Reshaping a nanobody against a tetracycline repressor-like protein

The target was a tetracycline repressor-like C-terminal domain-containing protein from Nitrospirota, possibly just one domain of it. Its site spanned helices and adjoining loops, mixing leucines and alanines with charged residues, mostly glutamates.

Target sequence: MLEFGLSDPLRRGCMMTNTVMELAPHEKDIALKVSGRLQMAEEGFFQLLTRAKQEGELAKNKDPRALARVLVTMMQGTIVMIKAGTPADAVRQTAEAALSILE

Starting nanobody: QVQLQESGGGLVQAGGSLRLSCAKSGRSLLSLKMGWFRQAPGKEREFVAAIETFTDSTNYADSVKGRFTILRDKGMNTAYLQMNSLEPEDTAVYYCAAGPSFRPGSDVKIFWGQGTQVTVSS

Predicted structure:
């Protein structure tokens, strides 16, 4: 059971990064499948954030579509930084800063 | 809707310890933080401690640093406040809170518990 509404889209984003970095530039079929999965993650964030805004959990001046795109981008970037050997505490600080855009 | 249930309050002598618990139930979309606030008689409600549910990053009011520790149970939606070296000035109603942000001036919804009384006698 997921404890938070964000955890499932975050897990999906983590699993896609290694494939994008290694294969997508070299294979048209793989690139199309990866792009589709990234768009599915964005849509998941968007639906969650739209409902959160309607229920008062996201500030009224926030744009759910823009935030969803930023979250997908930050998740992919964070995974790249992990694979580059970024220390665990720096990764945690980055994730906290990225999630702060929802505050 | 999110519901918060505090427990663990009571009377304790100065220098003593208490552990408060807050169980969160119900559905929340962006409850990224859980935390504790307190309100002494005749005073405004003030921030005590918070924990980020994704990162476990913690933040404390200066008046409680080194004495209070916020914790949470990853397998359950429960936050704890371990309060050590209690002083009479810590006497207050302690409220559990959950939400996306505890920053002043934010227009986001914060969910509140009903509060639990902590009384520290000299």
């Amino acid at each position: 059971m997921l404890e938070f509404g964000l955890s499932d889209p975050l897990r999906r984003g983590c699993m896609m990064t290694n494939t994008v970095m290694e294969l997508a530039p070299h294979e048209k079929d793989i690139a199309l499948k990866v792009s589709g999965r990234l768009q599915m993650a964005e849509e998941g964030f968007f639906q969650l954030l739209t409902r959160a805004k309607q229920e008062g959990e996201l500030a009224k001046n926030k744009d759910p579509r823009a935030l969803a795109r930023v979250l997908v981008t930050m998740m992919q970037g964070t995974i790249v930084m992990i694979k580059a050997g970024t220390p665990a505490d720096a990764v945690r600080q980055t994730a906290e800063a990225a999630l702060s855009i929802l505050e | 809707q999110v519901q918060l249930q505090e427990s663990g309050g009571g009377l304790v002598q100065a220098g003593g310890s208490l552990r408060l618990s807050c169980a969160k139930s119900g559905r929340s979309l962006l409850s990224l933080k859980m935390g504790w606030f307190r309100q002494a008689p005749g005073k405004e409600r003030e921030f005590v401690a918070a924990i980020e549910t994704f990162t476990d990053s913690t933040n404390y009011a200066d008046s409680v640093k080194g004495r209070f520790t916020i914790l949470r149970d990853k397998g359950m939606n429960t936050a704890y406040l371990q309060m050590n070296s209690l002083e009479p000035e810590d006497t207050a109603v302690y409220y559990c809170a959950a939400g996306p942000s505890f920053r002043p001036g934010s227009d986001v919804k914060i969910f509140w518990g009903q509060g639990t009384q902590v009384t520290v006698s000299s």

All structures and binding outcomes here were computed, not measured. Each trial modified the best design so far, called the reference. Substituted residues belong to the binder, and the partners they touch belong to the target.

Trial 1 made P100L in the CDR3 loop, where proline rested against target Glu57. Swapped into the starting design, it greatly boosted predicted binding and was kept. Leu100 reached target Leu58, Leu102 and Glu103, probably because its longer hydrophobic side chain could nestle among the leucines.

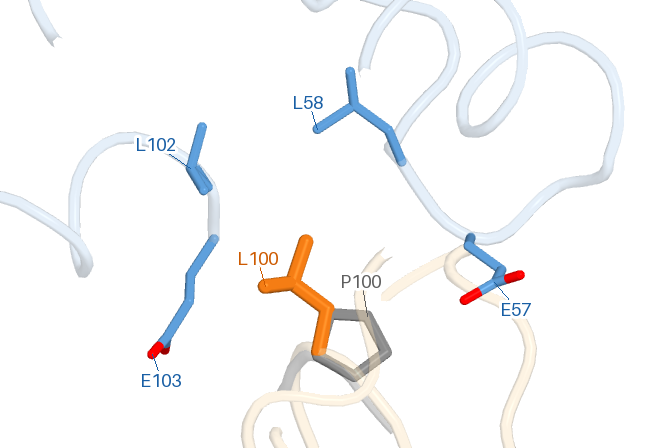
P100L, with the old side chain gray, the new one orange, and target Glu57, Leu58, Leu102 and Glu103 blue. The close-ups each come from a single predicted structure, whose polar contacts are dashed; some don't hold up in repeat predictions, and the text doesn't count them.

Trial 2 paired E52R in CDR2 with G99A in CDR3. Glu52 sat near the like-charged target Glu103, while Gly99 had no steady partner. The predicted effect was favorable, and both were carried forward. Arg52 formed salt bridges with Glu96 and Glu103 and lay against Leu99, whereas Ala99 stayed unengaged. Turning repulsion into attraction was the likely gain, though neither substitution was tested alone.

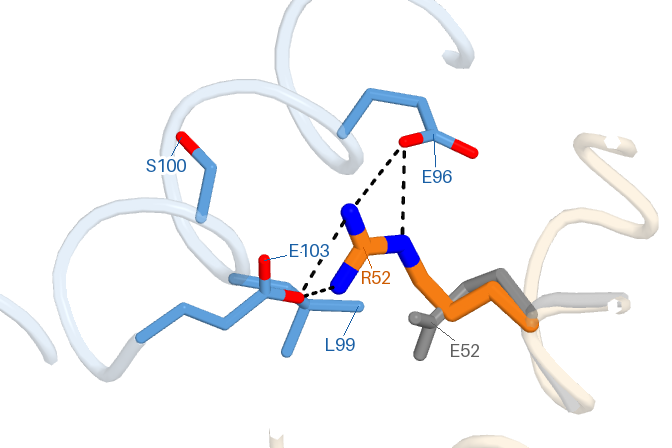
E52R overlaid near target Glu96, Leu99 and Glu103.

Trial 3 combined S31R in CDR1 with S57K in CDR2, replacing serines hydrogen-bonded to target Glu57 and Glu96, respectively. The predicted interface was about as good as that of the reference, which stayed. Neither new residue found a steady partner, but fresh packing by binder Leu30, Phe54 and Thr55 may have compensated.

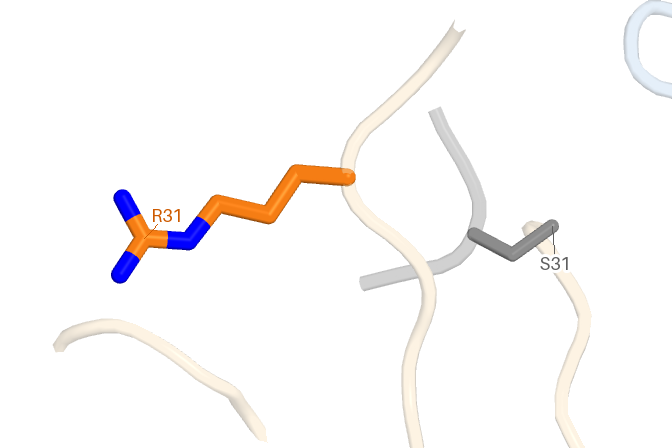
S31R overlaid, with no target residue close enough to draw.

Trial 4 made V108A and F111N in CDR3, where valine touched target Ala59 and phenylalanine touched Glu57. Judged against the reference, they conferred much weaker predicted binding. Ala108 still met Ala59, but Asn111 only grazed Glu57, and CDR1 lost contacts. The smaller side chains perhaps supported the interface less well.

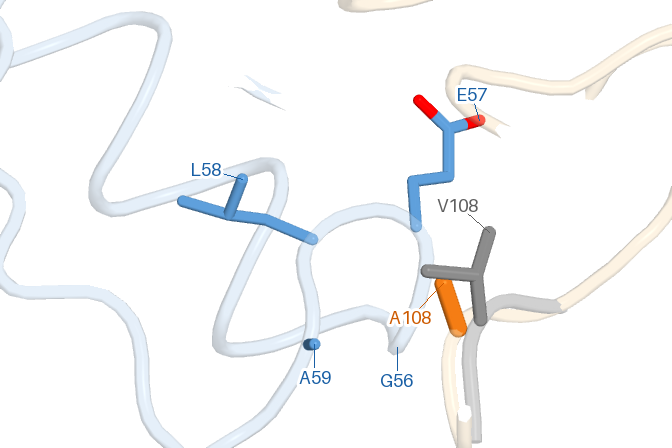
V108A beside target Gly56, Glu57, Leu58 and Ala59.

Trial 5 introduced K33D in CDR1 and D107Q in CDR3. Lys33 formed a salt bridge with target Glu103, while Asp107 touched Ala59 and hydrogen-bonded to the Lys60 backbone. The pair made for a far worse predicted binder. The pose shifted, Asp33 had no partner, and Gln107 barely reached the target. An acid plausibly suited the neighborhood of Glu103 poorly.

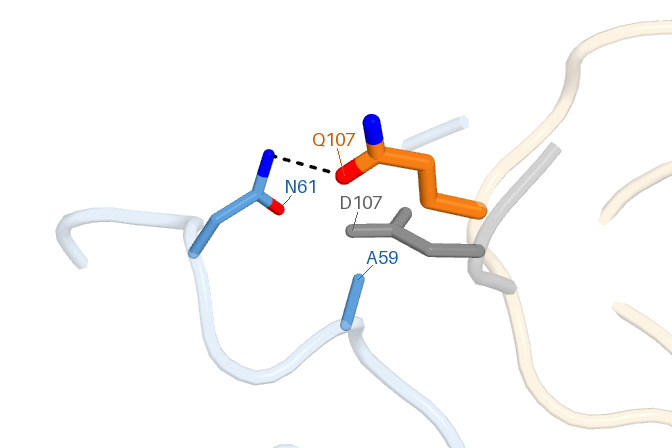
D107Q overlaid near target Ala59 and Asn61.

Trial 6 combined S28V and S31G in CDR1 with T55I in CDR2. Ser28 brushed target Met1 and Glu57, Ser31 hydrogen-bonded to Glu57, and Thr55 touched Arg92 and hydrogen-bonded to Glu96. Together they sharply impaired modelled binding. Val28 was unengaged, Gly31 skimmed Glu57, and Ile55 met Glu96 without a hydroxyl to offer. Losing hydrogen bonds in both loops may have contributed.

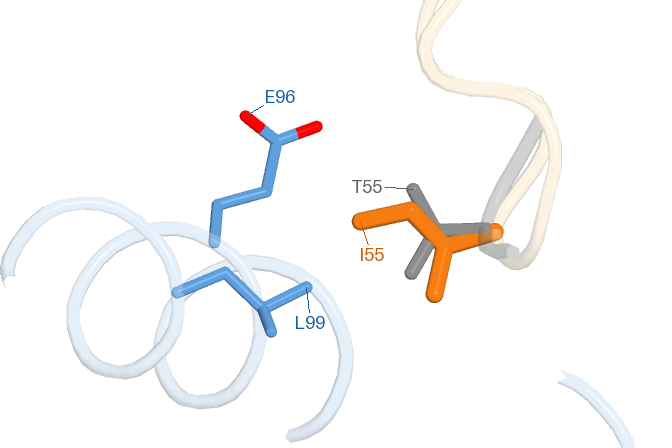
T55I overlaid near target Glu96 and Leu99.

Trial 7 made L30M and T55Y. Leu30, in CDR1, nestled against target Leu49, Ala52 and Leu58, while Thr55 met Arg92 and Glu96. The predicted effect was strongly detrimental. Met30 lost Leu58, and Tyr55 kept only packing against Glu96, suggesting that the longer side chains fitted less snugly.

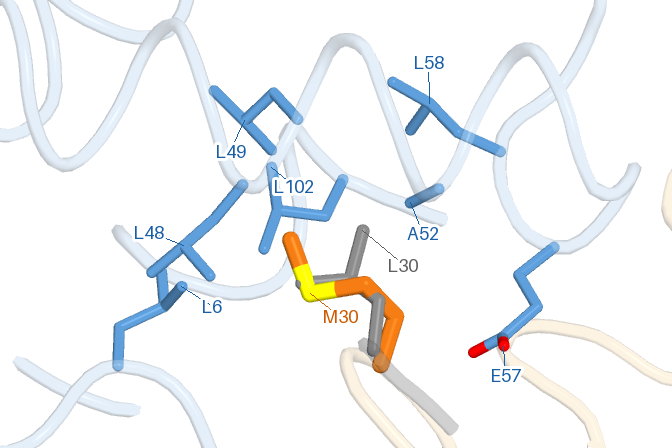
L30M among target Leu48, Leu49, Ala52, Glu57 and Leu58.

Trial 8 brought S28N, L29F and F111Y. Ser28 was peripheral, Leu29 lay against target Leu48, Arg51, Ala52 and Glu55, and Phe111 touched Glu57. The predicted interface was worse than the reference's. Tyr111 gained a hydrogen bond to Glu57, but Asn28 had no partner and Phe29 merely grazed Glu57. The lost packing probably outweighed the new bond.

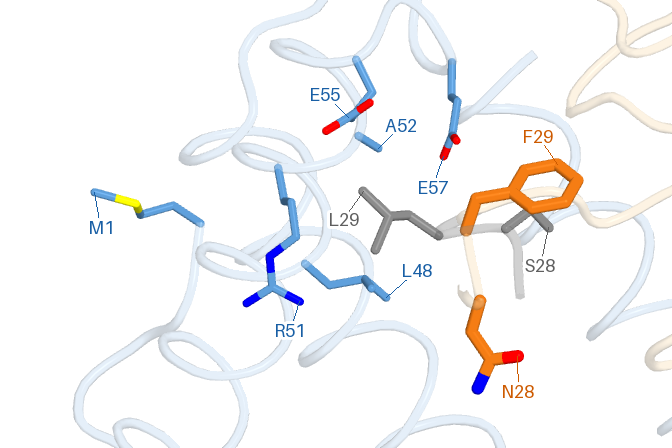
L29F and S28N near target Leu48, Arg51, Ala52, Glu55 and Glu57.

Trial 9 made L29R and L30D, replacing both leucines gathered around target Ala52. They conferred greatly diminished predicted binding. The pose shifted, leaving Arg29 unpartnered and Asp30 near the like-charged Glu57. Charges presumably made poor replacements on this largely hydrophobic patch.

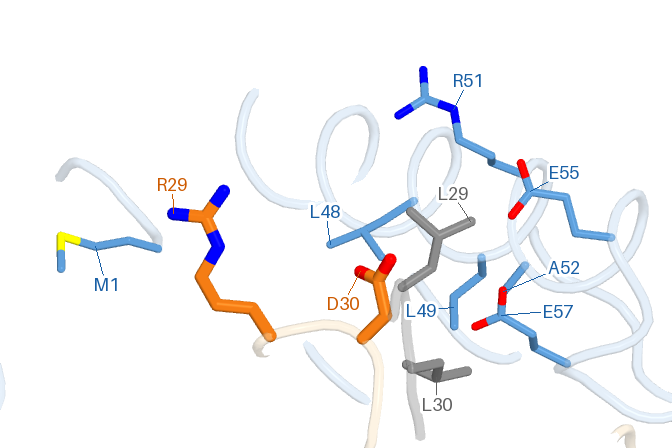
L29R and L30D near target Leu48, Leu49, Ala52 and Glu57.

Trial 10 combined L30R, T55H and R103L. Leu30 touched that same patch and Thr55 bonded to target Glu96, while Arg103 in CDR3 had no steady partner at this stage. The trio made for a far worse predicted binder. It could not be placed reliably, so contacts offered no explanation.

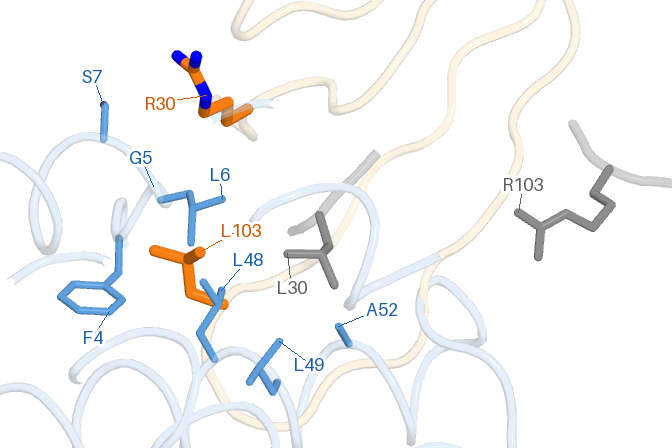
L30R and R103L laid onto the reference pose, near target Leu6, Leu48, Leu49 and Ala52.

Trial 11 made S31G, T53L and D56G. Ser31 hydrogen-bonded to target Glu57, while Thr53 and Asp56 in CDR2 lacked steady contacts. The substitutions boosted predicted binding, and all three entered the reference. Gly31 only brushed Leu99 and Leu102, and the other two remained unengaged, but CDR1 rearranged. Binder Arg27 gained a salt bridge to Glu57 and Leu30 now met Phe45 and Leu99, while Leu29 gave up contacts. Glycine's flexibility may have allowed this, although S31G had also featured in the poorer trial 6 and could not take sole credit.

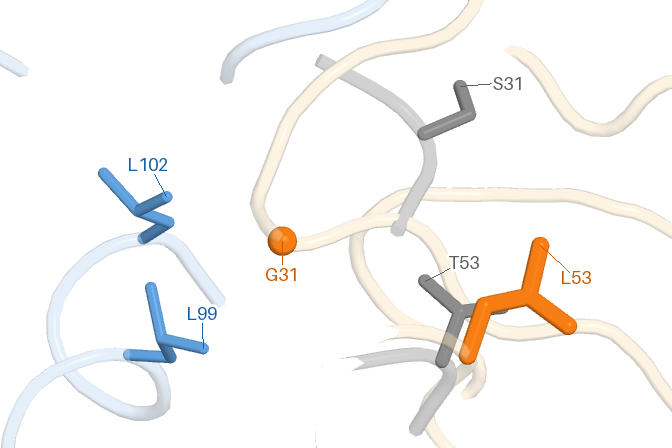
S31G and T53L overlaid near target Leu99 and Leu102.

Trial 12 paired L30Y with R103Y. Leu30 touched target Phe45 and Leu99, and Arg103 now formed a salt bridge with Glu103. The effect on computed binding was severely detrimental. Tyr30 retained only Phe45 and Tyr103 had no steady partner, so lost packing and lost charge pairing may both have mattered.

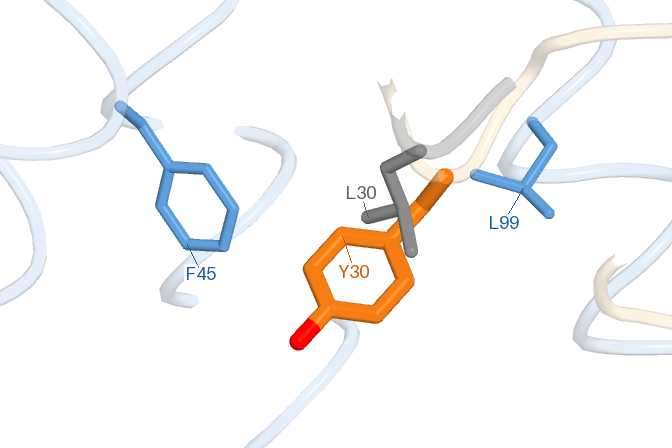
L30Y beside target Phe45 and Leu99.

Trial 13 tested R103F alone, replacing the arginine paired with target Glu103. The predicted interface was far worse than the reference's. No dependable pose emerged to show why, though phenylalanine cannot donate a hydrogen bond to glutamate.

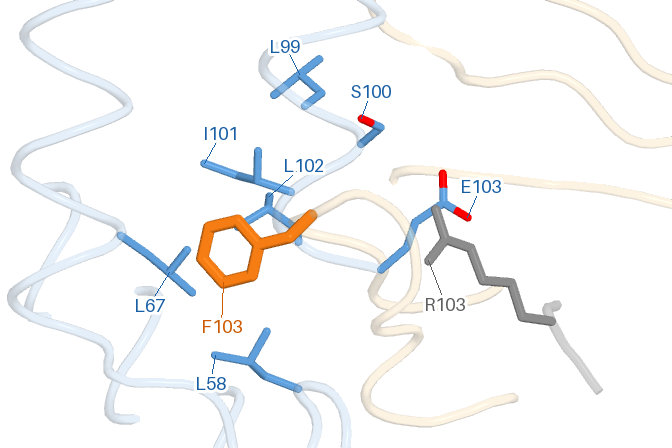
R103F laid onto the reference pose, near target Leu99, Leu102 and Glu103.

Trial 14 made R52L and S57L. Arg52 bridged target Glu96 and Glu103, and Ser57 touched Glu96. Against the reference, they conferred much poorer predicted binding. The nanobody adopted a different pose, with Leu52 on Leu99 and Leu57 on Thr78 and Val91. Hydrophobic contacts apparently could not replace the salt bridges.

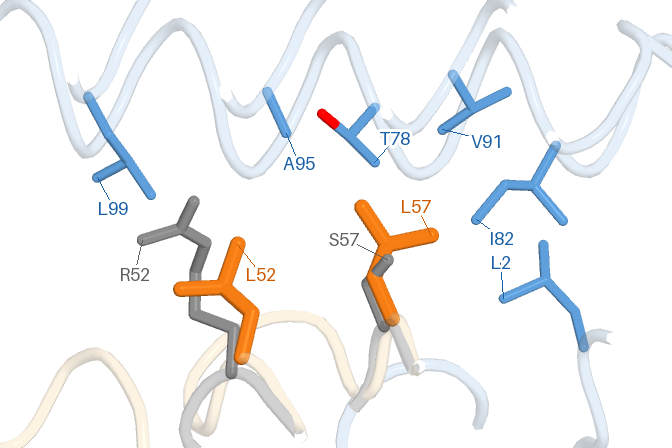
R52L and S57L overlaid near target Thr78, Val91 and Leu99.

Trial 15 combined R52Y, F54Y and F111Y. Arg52 held its two glutamates, Phe54 leaned on target Leu99, and Phe111 on Glu57. These made for a much worse predicted binder. In a shifted pose, Tyr111 hydrogen-bonded to Glu57, but Tyr52 scarcely reached Glu103 and Tyr54 was unengaged. The missing positive charge was again a plausible cause.

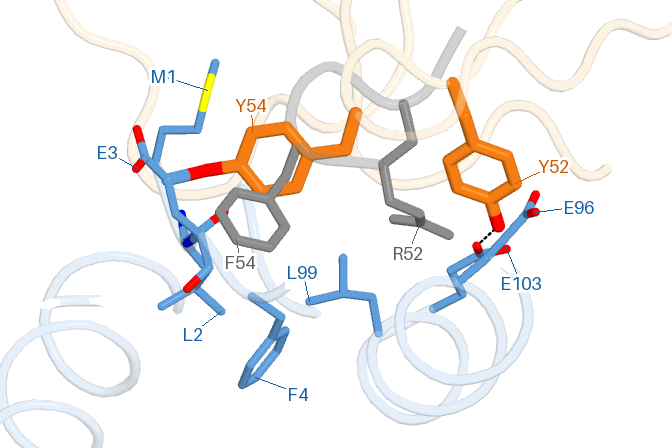
R52Y and F54Y near target Glu96, Leu99 and Glu103.

Trial 16 introduced G31D and L100I. Gly31 skimmed target Leu99 and Leu102, while Leu100 rested on Leu58. The pair heavily impaired predicted binding and left the pose uncertain. Either a charge beside leucines or isoleucine's branching near the backbone could have been responsible.

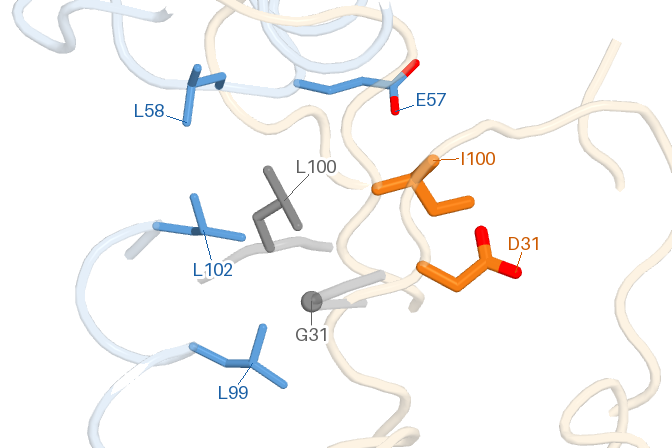
G31D and L100I laid onto the reference pose, near target Glu57, Leu58, Leu99 and Leu102.

Trial 17 made R103H, again replacing the arginine paired with target Glu103. The predicted effect was roughly neutral, and the reference kept arginine. His103 lay against Glu103 and hydrogen-bonded to it, suggesting that a well-placed polar contact could stand in for this salt bridge.

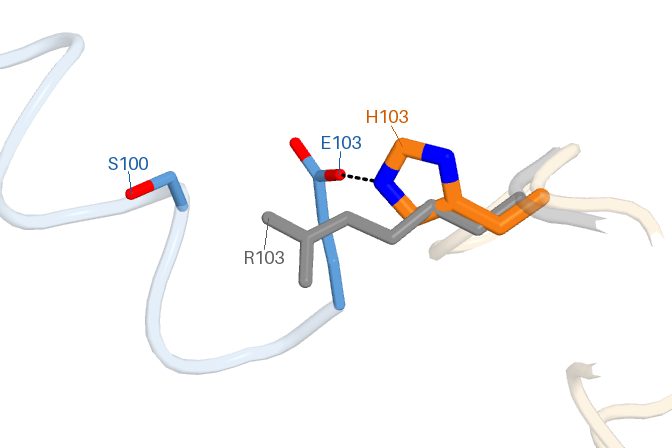
R103H beside target Ser100 and Glu103.

Trial 18 paired L30Y with S101K. Leu30 touched target Phe45 and Leu99, and Ser101 in CDR3 touched Glu103. The modelled interface was far worse than the reference's. Lys101 met Glu103 without forming a salt bridge, Tyr30 only grazed Leu99, and binder Arg27 lost its bridge to Glu57. As in trial 12, tyrosine may have been too bulky.

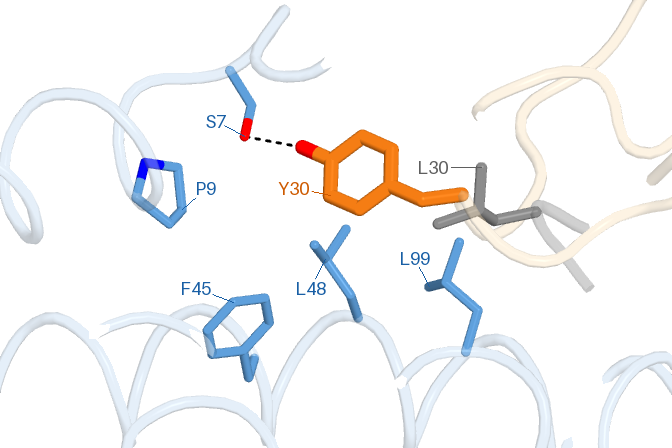
L30Y near target Phe45, Leu48 and Leu99.

Trial 19 tested R52N alone, at the arginine spanning target Glu96 and Glu103. It conferred greatly diminished predicted binding. Asn52 made no steady contact and the pose shifted, the clearest sign that arginine's reach and charge probably anchored the nanobody.

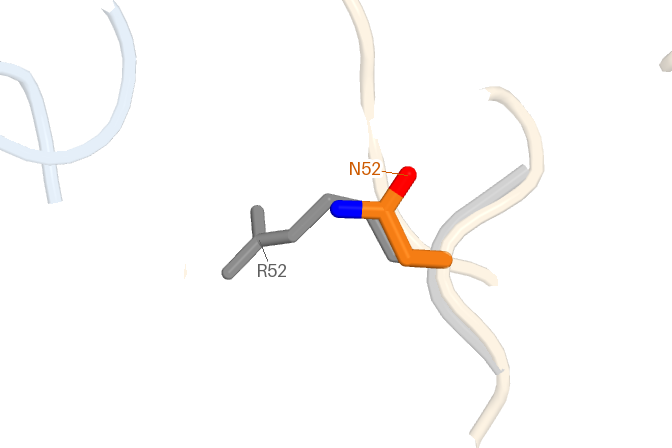
R52N overlaid, with no target residue close enough to draw.

The best design came from trial 11 and carried S31G, E52R, T53L, D56G, G99A and P100L. It was predicted to bind far better than the starting nanobody, with a confidently modelled interface.

Final nanobody: QVQLQESGGGLVQAGGSLRLSCAKSGRSLLGLKMGWFRQAPGKEREFVAAIRLFTGSTNYADSVKGRFTILRDKGMNTAYLQMNSLEPEDTAVYYCAAALSFRPGSDVKIFWGQGTQVTVSS

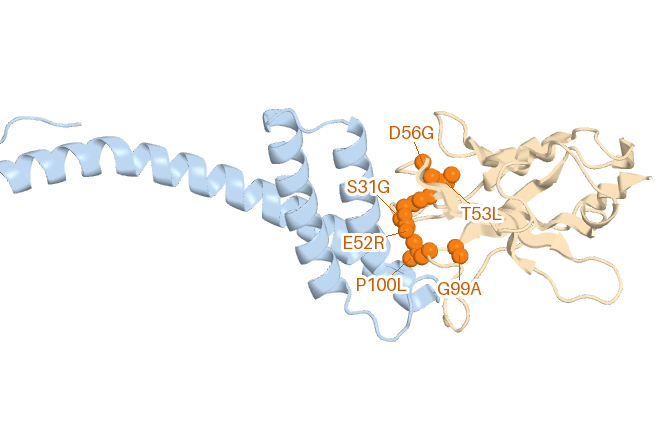
The final complex, with the target pale blue, the binder pale orange and substituted side chains as orange spheres.

Overall, the predictions favored a binder that met this target's glutamates with positive charge or hydrogen bonds, and its leucines with aliphatic packing. The firmest evidence supported binder Arg52 between target Glu96 and Glu103, Leu100 against target Leu58, and arginine or histidine at binder position 103 facing target Glu103. Combined substitutions gave looser support to binder Leu30 on target Phe45 and Leu99, Lys33 on Glu103, Thr55 on Glu96, and Val108 and Phe111 along the target loop from Glu57 to Ala59. The predictions disfavored uncharged replacements for binder Arg52 and phenylalanine at position 103, along with designs carrying an acid at position 33, or tyrosine or a charge at position 30.